Client: I have a minibinder designed against a phage protein from Lachnospiraceae.

The target is: MDATTFNIGICEMSADLFVQSVKKGYDSKDFIEKLMKSETAKHLYNKTDTQMWLGSNYIIETLEQEVQIKKGKLYPEDLMSWIGYLFACWNFTYKDDTPKDMIEQASVDVLTLEYQGLHVLSFEDAIRELKNIYNEKQSK

The starting design is: MSKQEVKEKLKLINEIFELAEELAEKEKEAGDETGLGLIAFYAFRQASITGDYTVEDLKEFKEVFELLLKRFN

How does it sit?

Consultant: Every structure and binding verdict here comes from computation, not measurement. Two binder helices surround the target's W53, contacting it through I13, F17, F41, F44, R45 and S48. The first also rests on target L54 and Y58, while the loop after the second hydrogen-bonds to target S56 and N57. Each candidate is compared with the template, the best design so far.

Client: Does F to M at position 41 make the binder stickier in the predictions?

Consultant: No, it is predicted to be less sticky. F41 lies against target M1, T5 and W53. Methionine loses T5, as do binder Y42 and R45, suggesting that the ring seats this helix better.

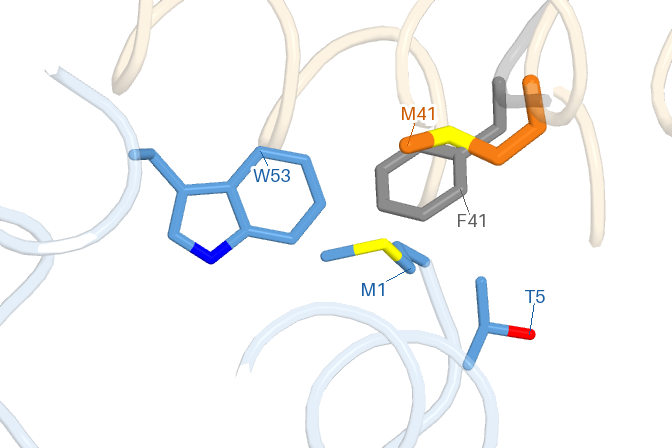
F to M at position 41, old side chain gray and new orange, with target M1, T5 and W53 in blue. Dashes in these pictures mark polar contacts in a single prediction; the text follows the consensus of the predictions, so the two can differ.

Client: Should I expect E to Y at position 21, with G to Y at position 51, to boost binding?

Consultant: No, expect a steep decline. E21 only grazes target M1, and G51 target L54 and G55. With both tyrosines, no reliable complex emerges, and neither substitution can be blamed alone.

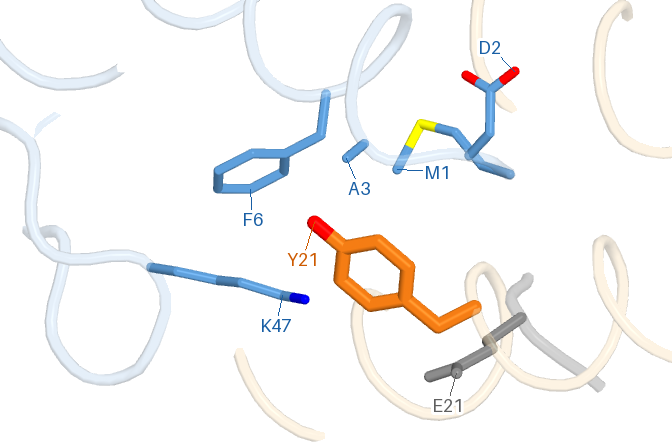
E to Y at position 21, with target M1, F6 and K47.

Client: Is complex formation favoured or disfavoured by I to A at position 49 plus Y to V at position 53?

Consultant: Favoured, in the prediction, so this becomes the template. A49 gives up packing on target D16 but keeps its backbone hydrogen bond to target S56. V53 loses tyrosine's bond to the target's W53 backbone. Elsewhere, binder F17 and A24 gain target M1, and R45 packs against target E12, while some links to target T5 and S56 go. The binder may be settling differently, but the credit cannot be divided.

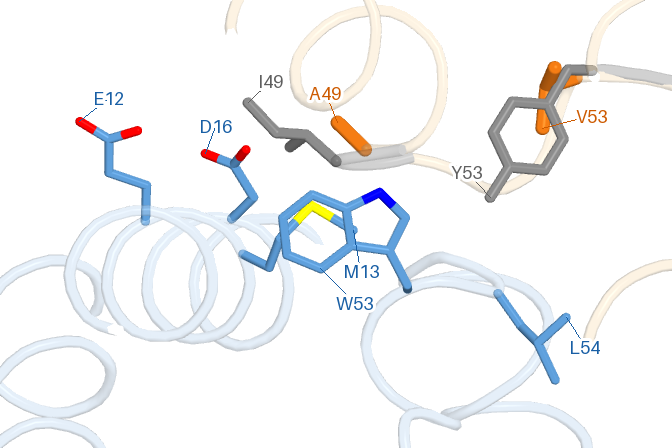
I to A at position 49 and Y to V at position 53, with target D16, W53 and L54.

Client: In which direction do E to L at position 21 and A to P at position 49 push predicted binding?

Consultant: Sharply downward, with no dependable modelled placement. In the template, E21 forms a salt bridge with target K47, and A49 bonds to target S56. Leucine removes the charge and proline may distort the helix; either could matter.

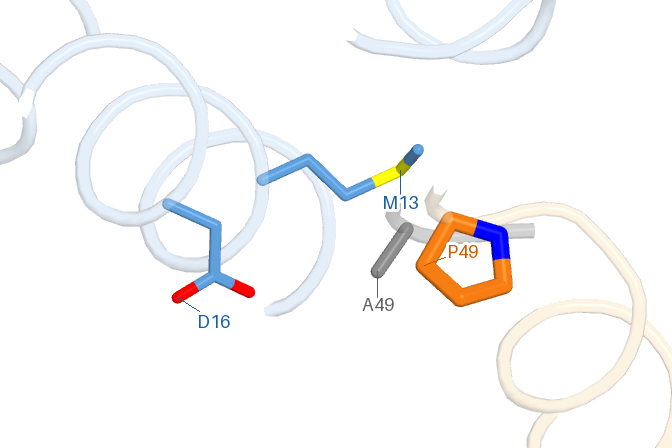
A to P at position 49, with target M13 and D16.

Client: Is I to F at position 13 an improvement over the template?

Consultant: No, it's a large predicted step backward. I13 touches target W53, whereas phenylalanine leaves the binder's placement uncertain. The ring may be too bulky here.

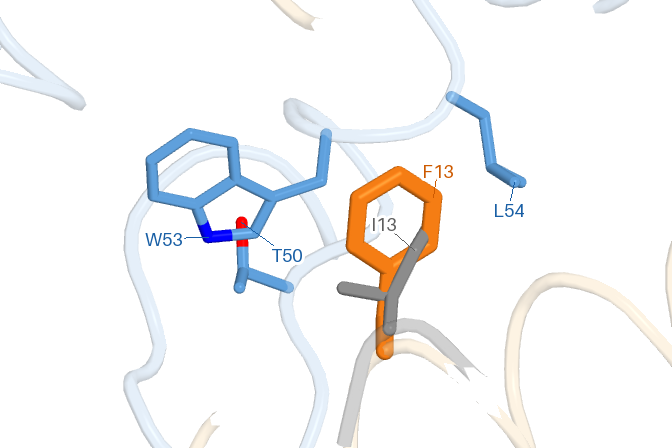
I to F at position 13, with target T50, W53 and L54.

Client: Is N to T at position 14 expected to make the binder stickier?

Consultant: No, less sticky, as modelled. Both residues merely brush target T50, so local contacts don't explain it. Farther off, binder F17 loses target M1, and binder T50 loses a backbone bond to target N57.

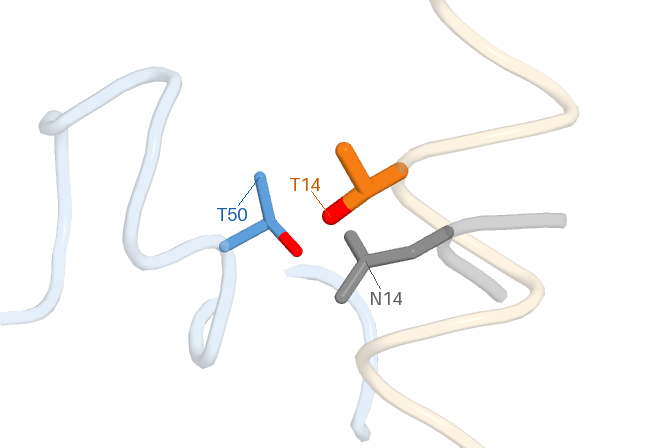
N to T at position 14, with target T50.

Client: Should I expect a boost from F to E at position 41?

Consultant: No, expect a large decline. F41's packing against target M1, T5 and W53 gives way to an unresolved complex, probably because burying a charge there is costly.

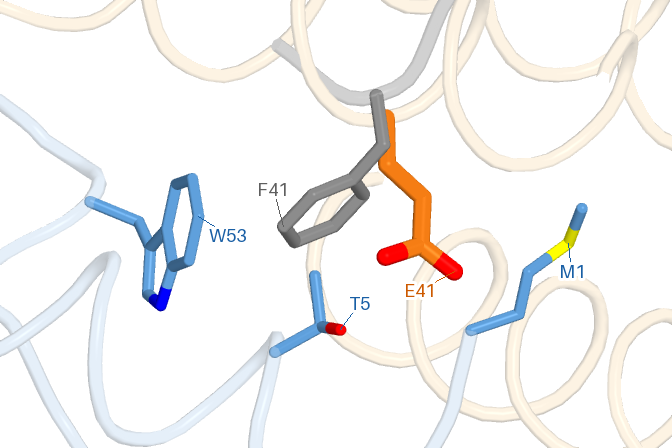
F to E at position 41, with target M1, T5 and W53.

Client: Does F to N at position 44 favour or disfavour the complex?

Consultant: It is predicted to disfavour it strongly. F44 rests on target W53, and with asparagine no convincing arrangement appears. A small polar group presumably cannot cover the tryptophan.

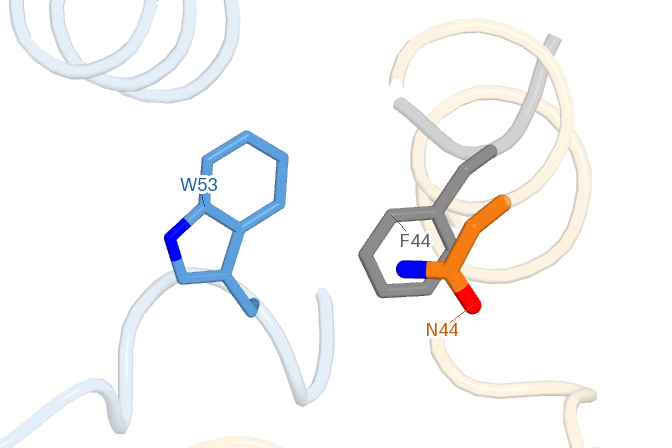
F to N at position 44, with target W53.

Client: Which way does G to Q at position 51 push binding?

Consultant: Far downward, by prediction, with no trustworthy pose. G51 skims target L54, G55 and S56. As with the earlier tyrosine, the loop may lack room for a side chain or need glycine's backbone freedom.

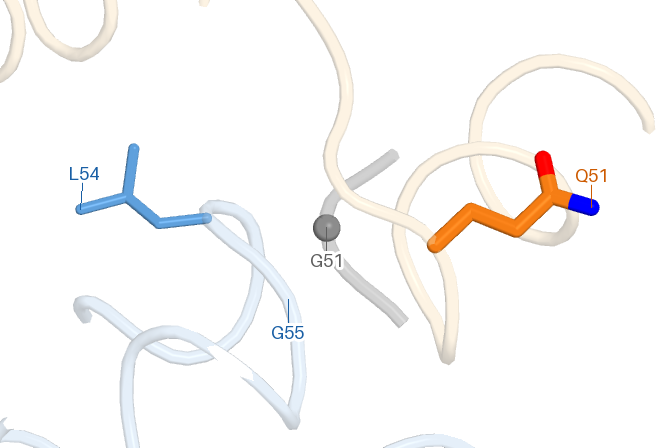
G to Q at position 51, with target L54 and G55.

Client: Does the candidate with F to Y at position 41 improve on the template?

Consultant: No, it's a big computed step backward. Tyrosine keeps target M1, T5 and W53 and adds a hydrogen bond to the T5 backbone, while binder S48 loses its bond to target W53. These changes hardly explain so large a drop.

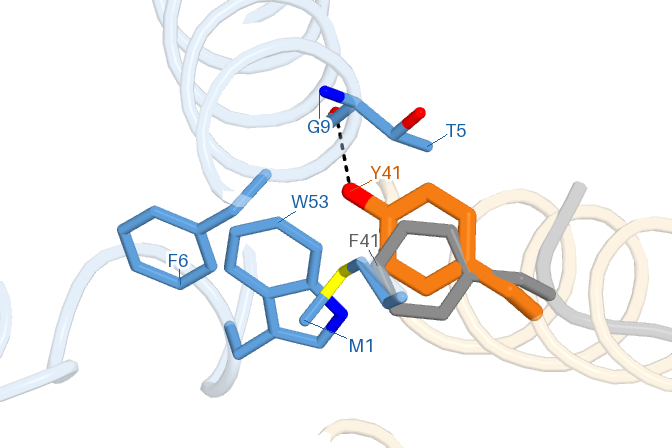
F to Y at position 41, with target M1, T5 and W53.

Client: Does F to M at position 17 make the modelled binder stickier?

Consultant: No, it is predicted to be much less sticky. F17 spans target M1, F6, T50 and W53. Methionine reaches only W53, and binder S48 loses its hydrogen bond there. The ring's breadth seems important.

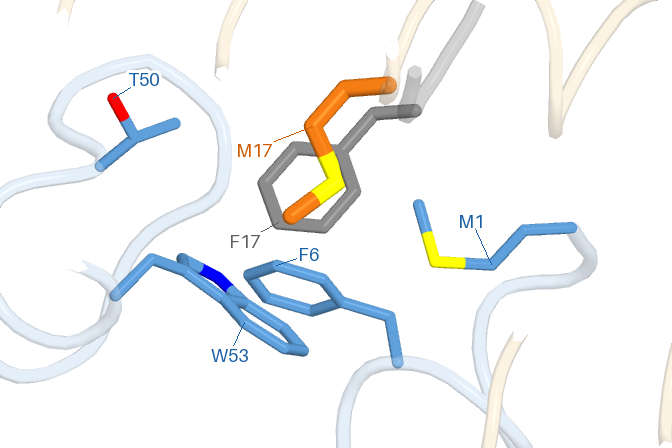
F to M at position 17, with target M1, F6, T50 and W53.

Client: Should I expect F to T at position 17 to boost binding?

Consultant: No, expect a severe decline, with no settled pose. Threonine is shorter still, and probably cannot fill the space between target F6 and W53.

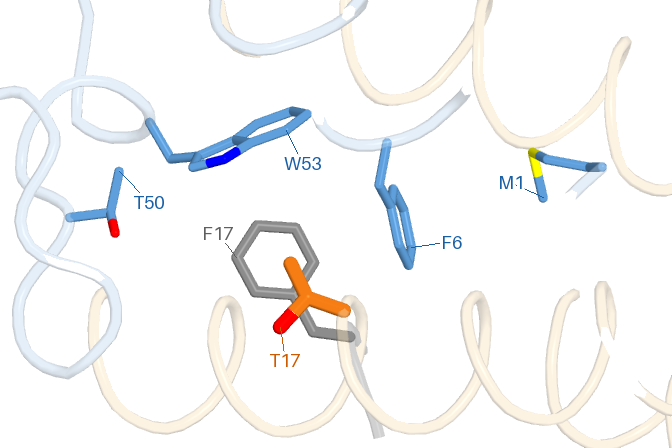
F to T at position 17, with target M1, F6, T50 and W53.

Client: Is the complex favoured or disfavoured by M to D at position 1 with F to W at position 44?

Consultant: Heavily disfavoured, as computed. Binder M1 lies on target Y58 and F44 on target W53, but this candidate cannot be placed reliably. The new charge, the larger ring or both could be responsible.

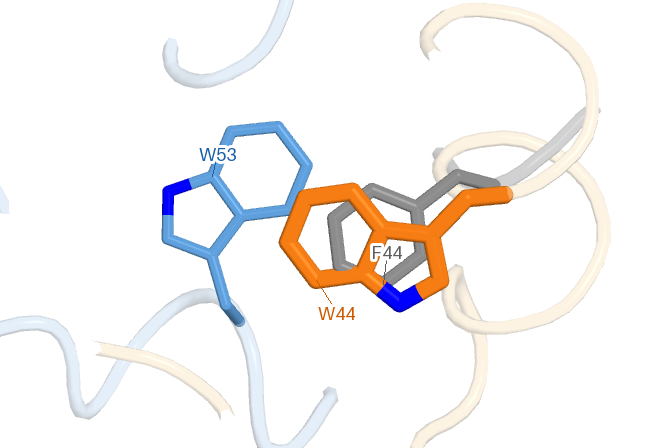
F to W at position 44, with target W53.

Client: Where do V to I at position 6 and R to L at position 45 push binding?

Consultant: Steeply downward, in the prediction. I6 keeps valine's contact with target Y58. R45 has salt bridges to target E12 and D16, whereas leucine sits against target T5, F6 and W53. Binder F41 and F44 both lose W53, despite gains elsewhere. Lost charge pairing is a plausible cause, though it isn't isolated.

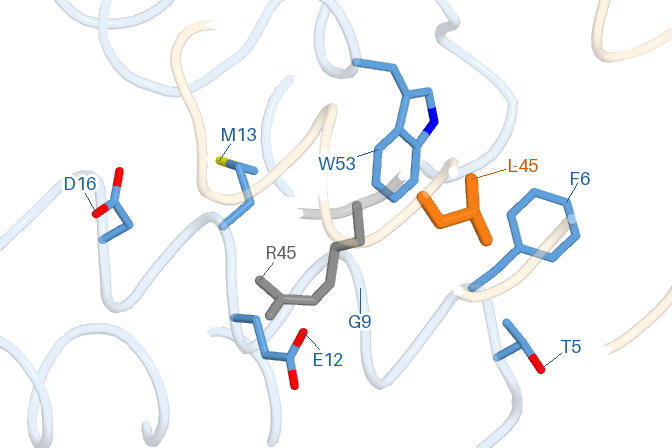
R to L at position 45, with target T5, F6, E12, D16 and W53.

Client: Is T to N at position 50 an improvement?

Consultant: No, it's a predicted step backward. Either residue bonds through its backbone to target N57, but binder R45 loses its salt bridge to target D16, so the effect may be indirect.

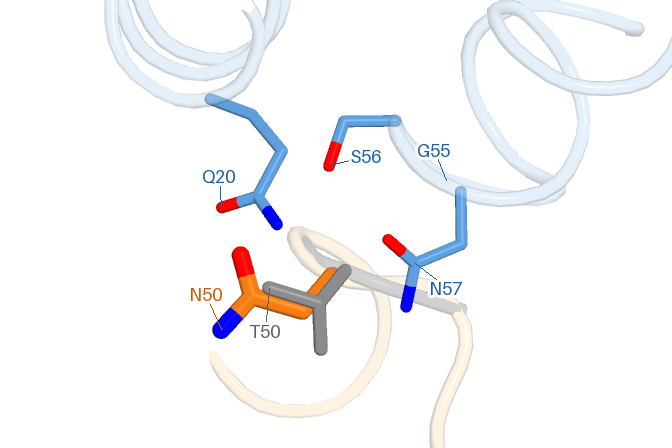
T to N at position 50, with target Q20, S56 and N57.

Client: Are A to Q at position 20 and F to M at position 44 expected to make it stickier?

Consultant: No, far less sticky, as modelled. Q20 still touches target M1 but lacks alanine's backbone bond to it, and M44 still meets target W53. Binder F17 also loses target M1, and S48 its bond to W53. Either substitution could be disturbing the fit.

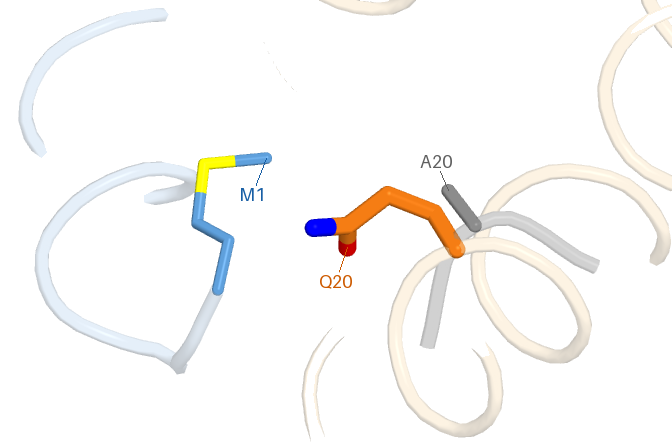
A to Q at position 20, with target M1.

Client: Should I expect a boost from I to V at position 13 with F to Y at position 41?

Consultant: No, expect a major decline. Both original residues contact target W53, and the pair yields no credible pose. The tyrosine fares badly alone, so valine's share is unknown.

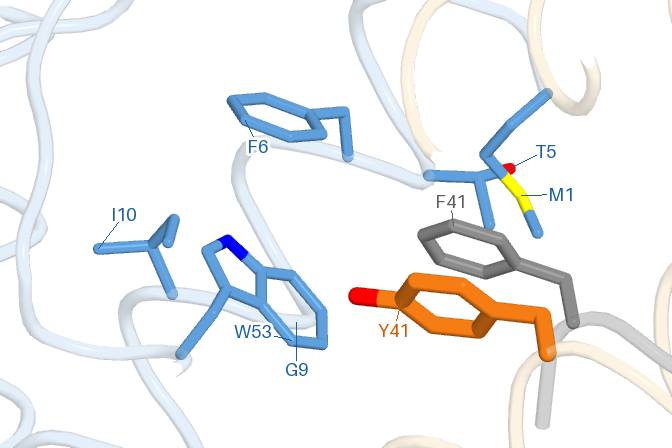
F to Y at position 41, with target M1, T5, F6 and W53.

Client: Is complex formation favoured or disfavoured by S to V at position 48?

Consultant: Favoured, by prediction, and the substitution is kept. Valine gives up serine's hydrogen bond to target W53 but packs against both W53 and M13, while binder D52 gains a bond to target N57. Nonpolar packing appears to suit this spot better.

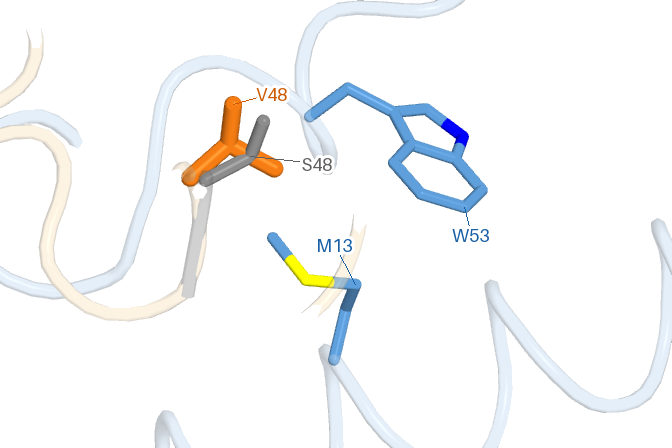
S to V at position 48, with target M13 and W53.

Client: Which design is best overall?

Consultant: The one with S to V at position 48, I to A at position 49 and Y to V at position 53. It is predicted to bind far better than the start, with a confidently modelled interface.

Its sequence is: MSKQEVKEKLKLINEIFELAEELAEKEKEAGDETGLGLIAFYAFRQAVATGDVTVEDLKEFKEVFELLLKRFN

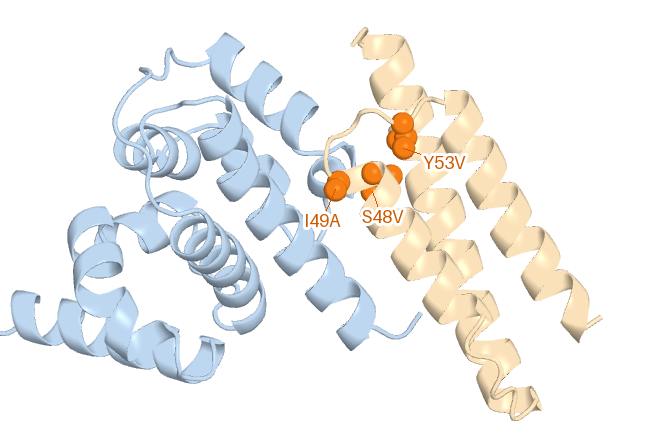
The final complex, target pale blue and binder pale orange, with side chains that differ from the start as orange spheres.

Client: What does this target want from a binder?

Consultant: The predictions favour a snug nonpolar collar around target W53: isoleucine at binder position 13, phenylalanines at 17, 41 and 44, and valine at 48. Around it, they favour keeping arginine at 45 beside target E12, nonpolar contacts with target L54 and Y58, and the binder's A49, T50 and G51 stretch, whose backbone meets target S56 and N57. They disfavour polar groups in the collar, methionine for the rings at 17 or 41, a ring at 13 and a bulky residue at 51. At this site, fit appears to matter more than an extra hydrogen bond.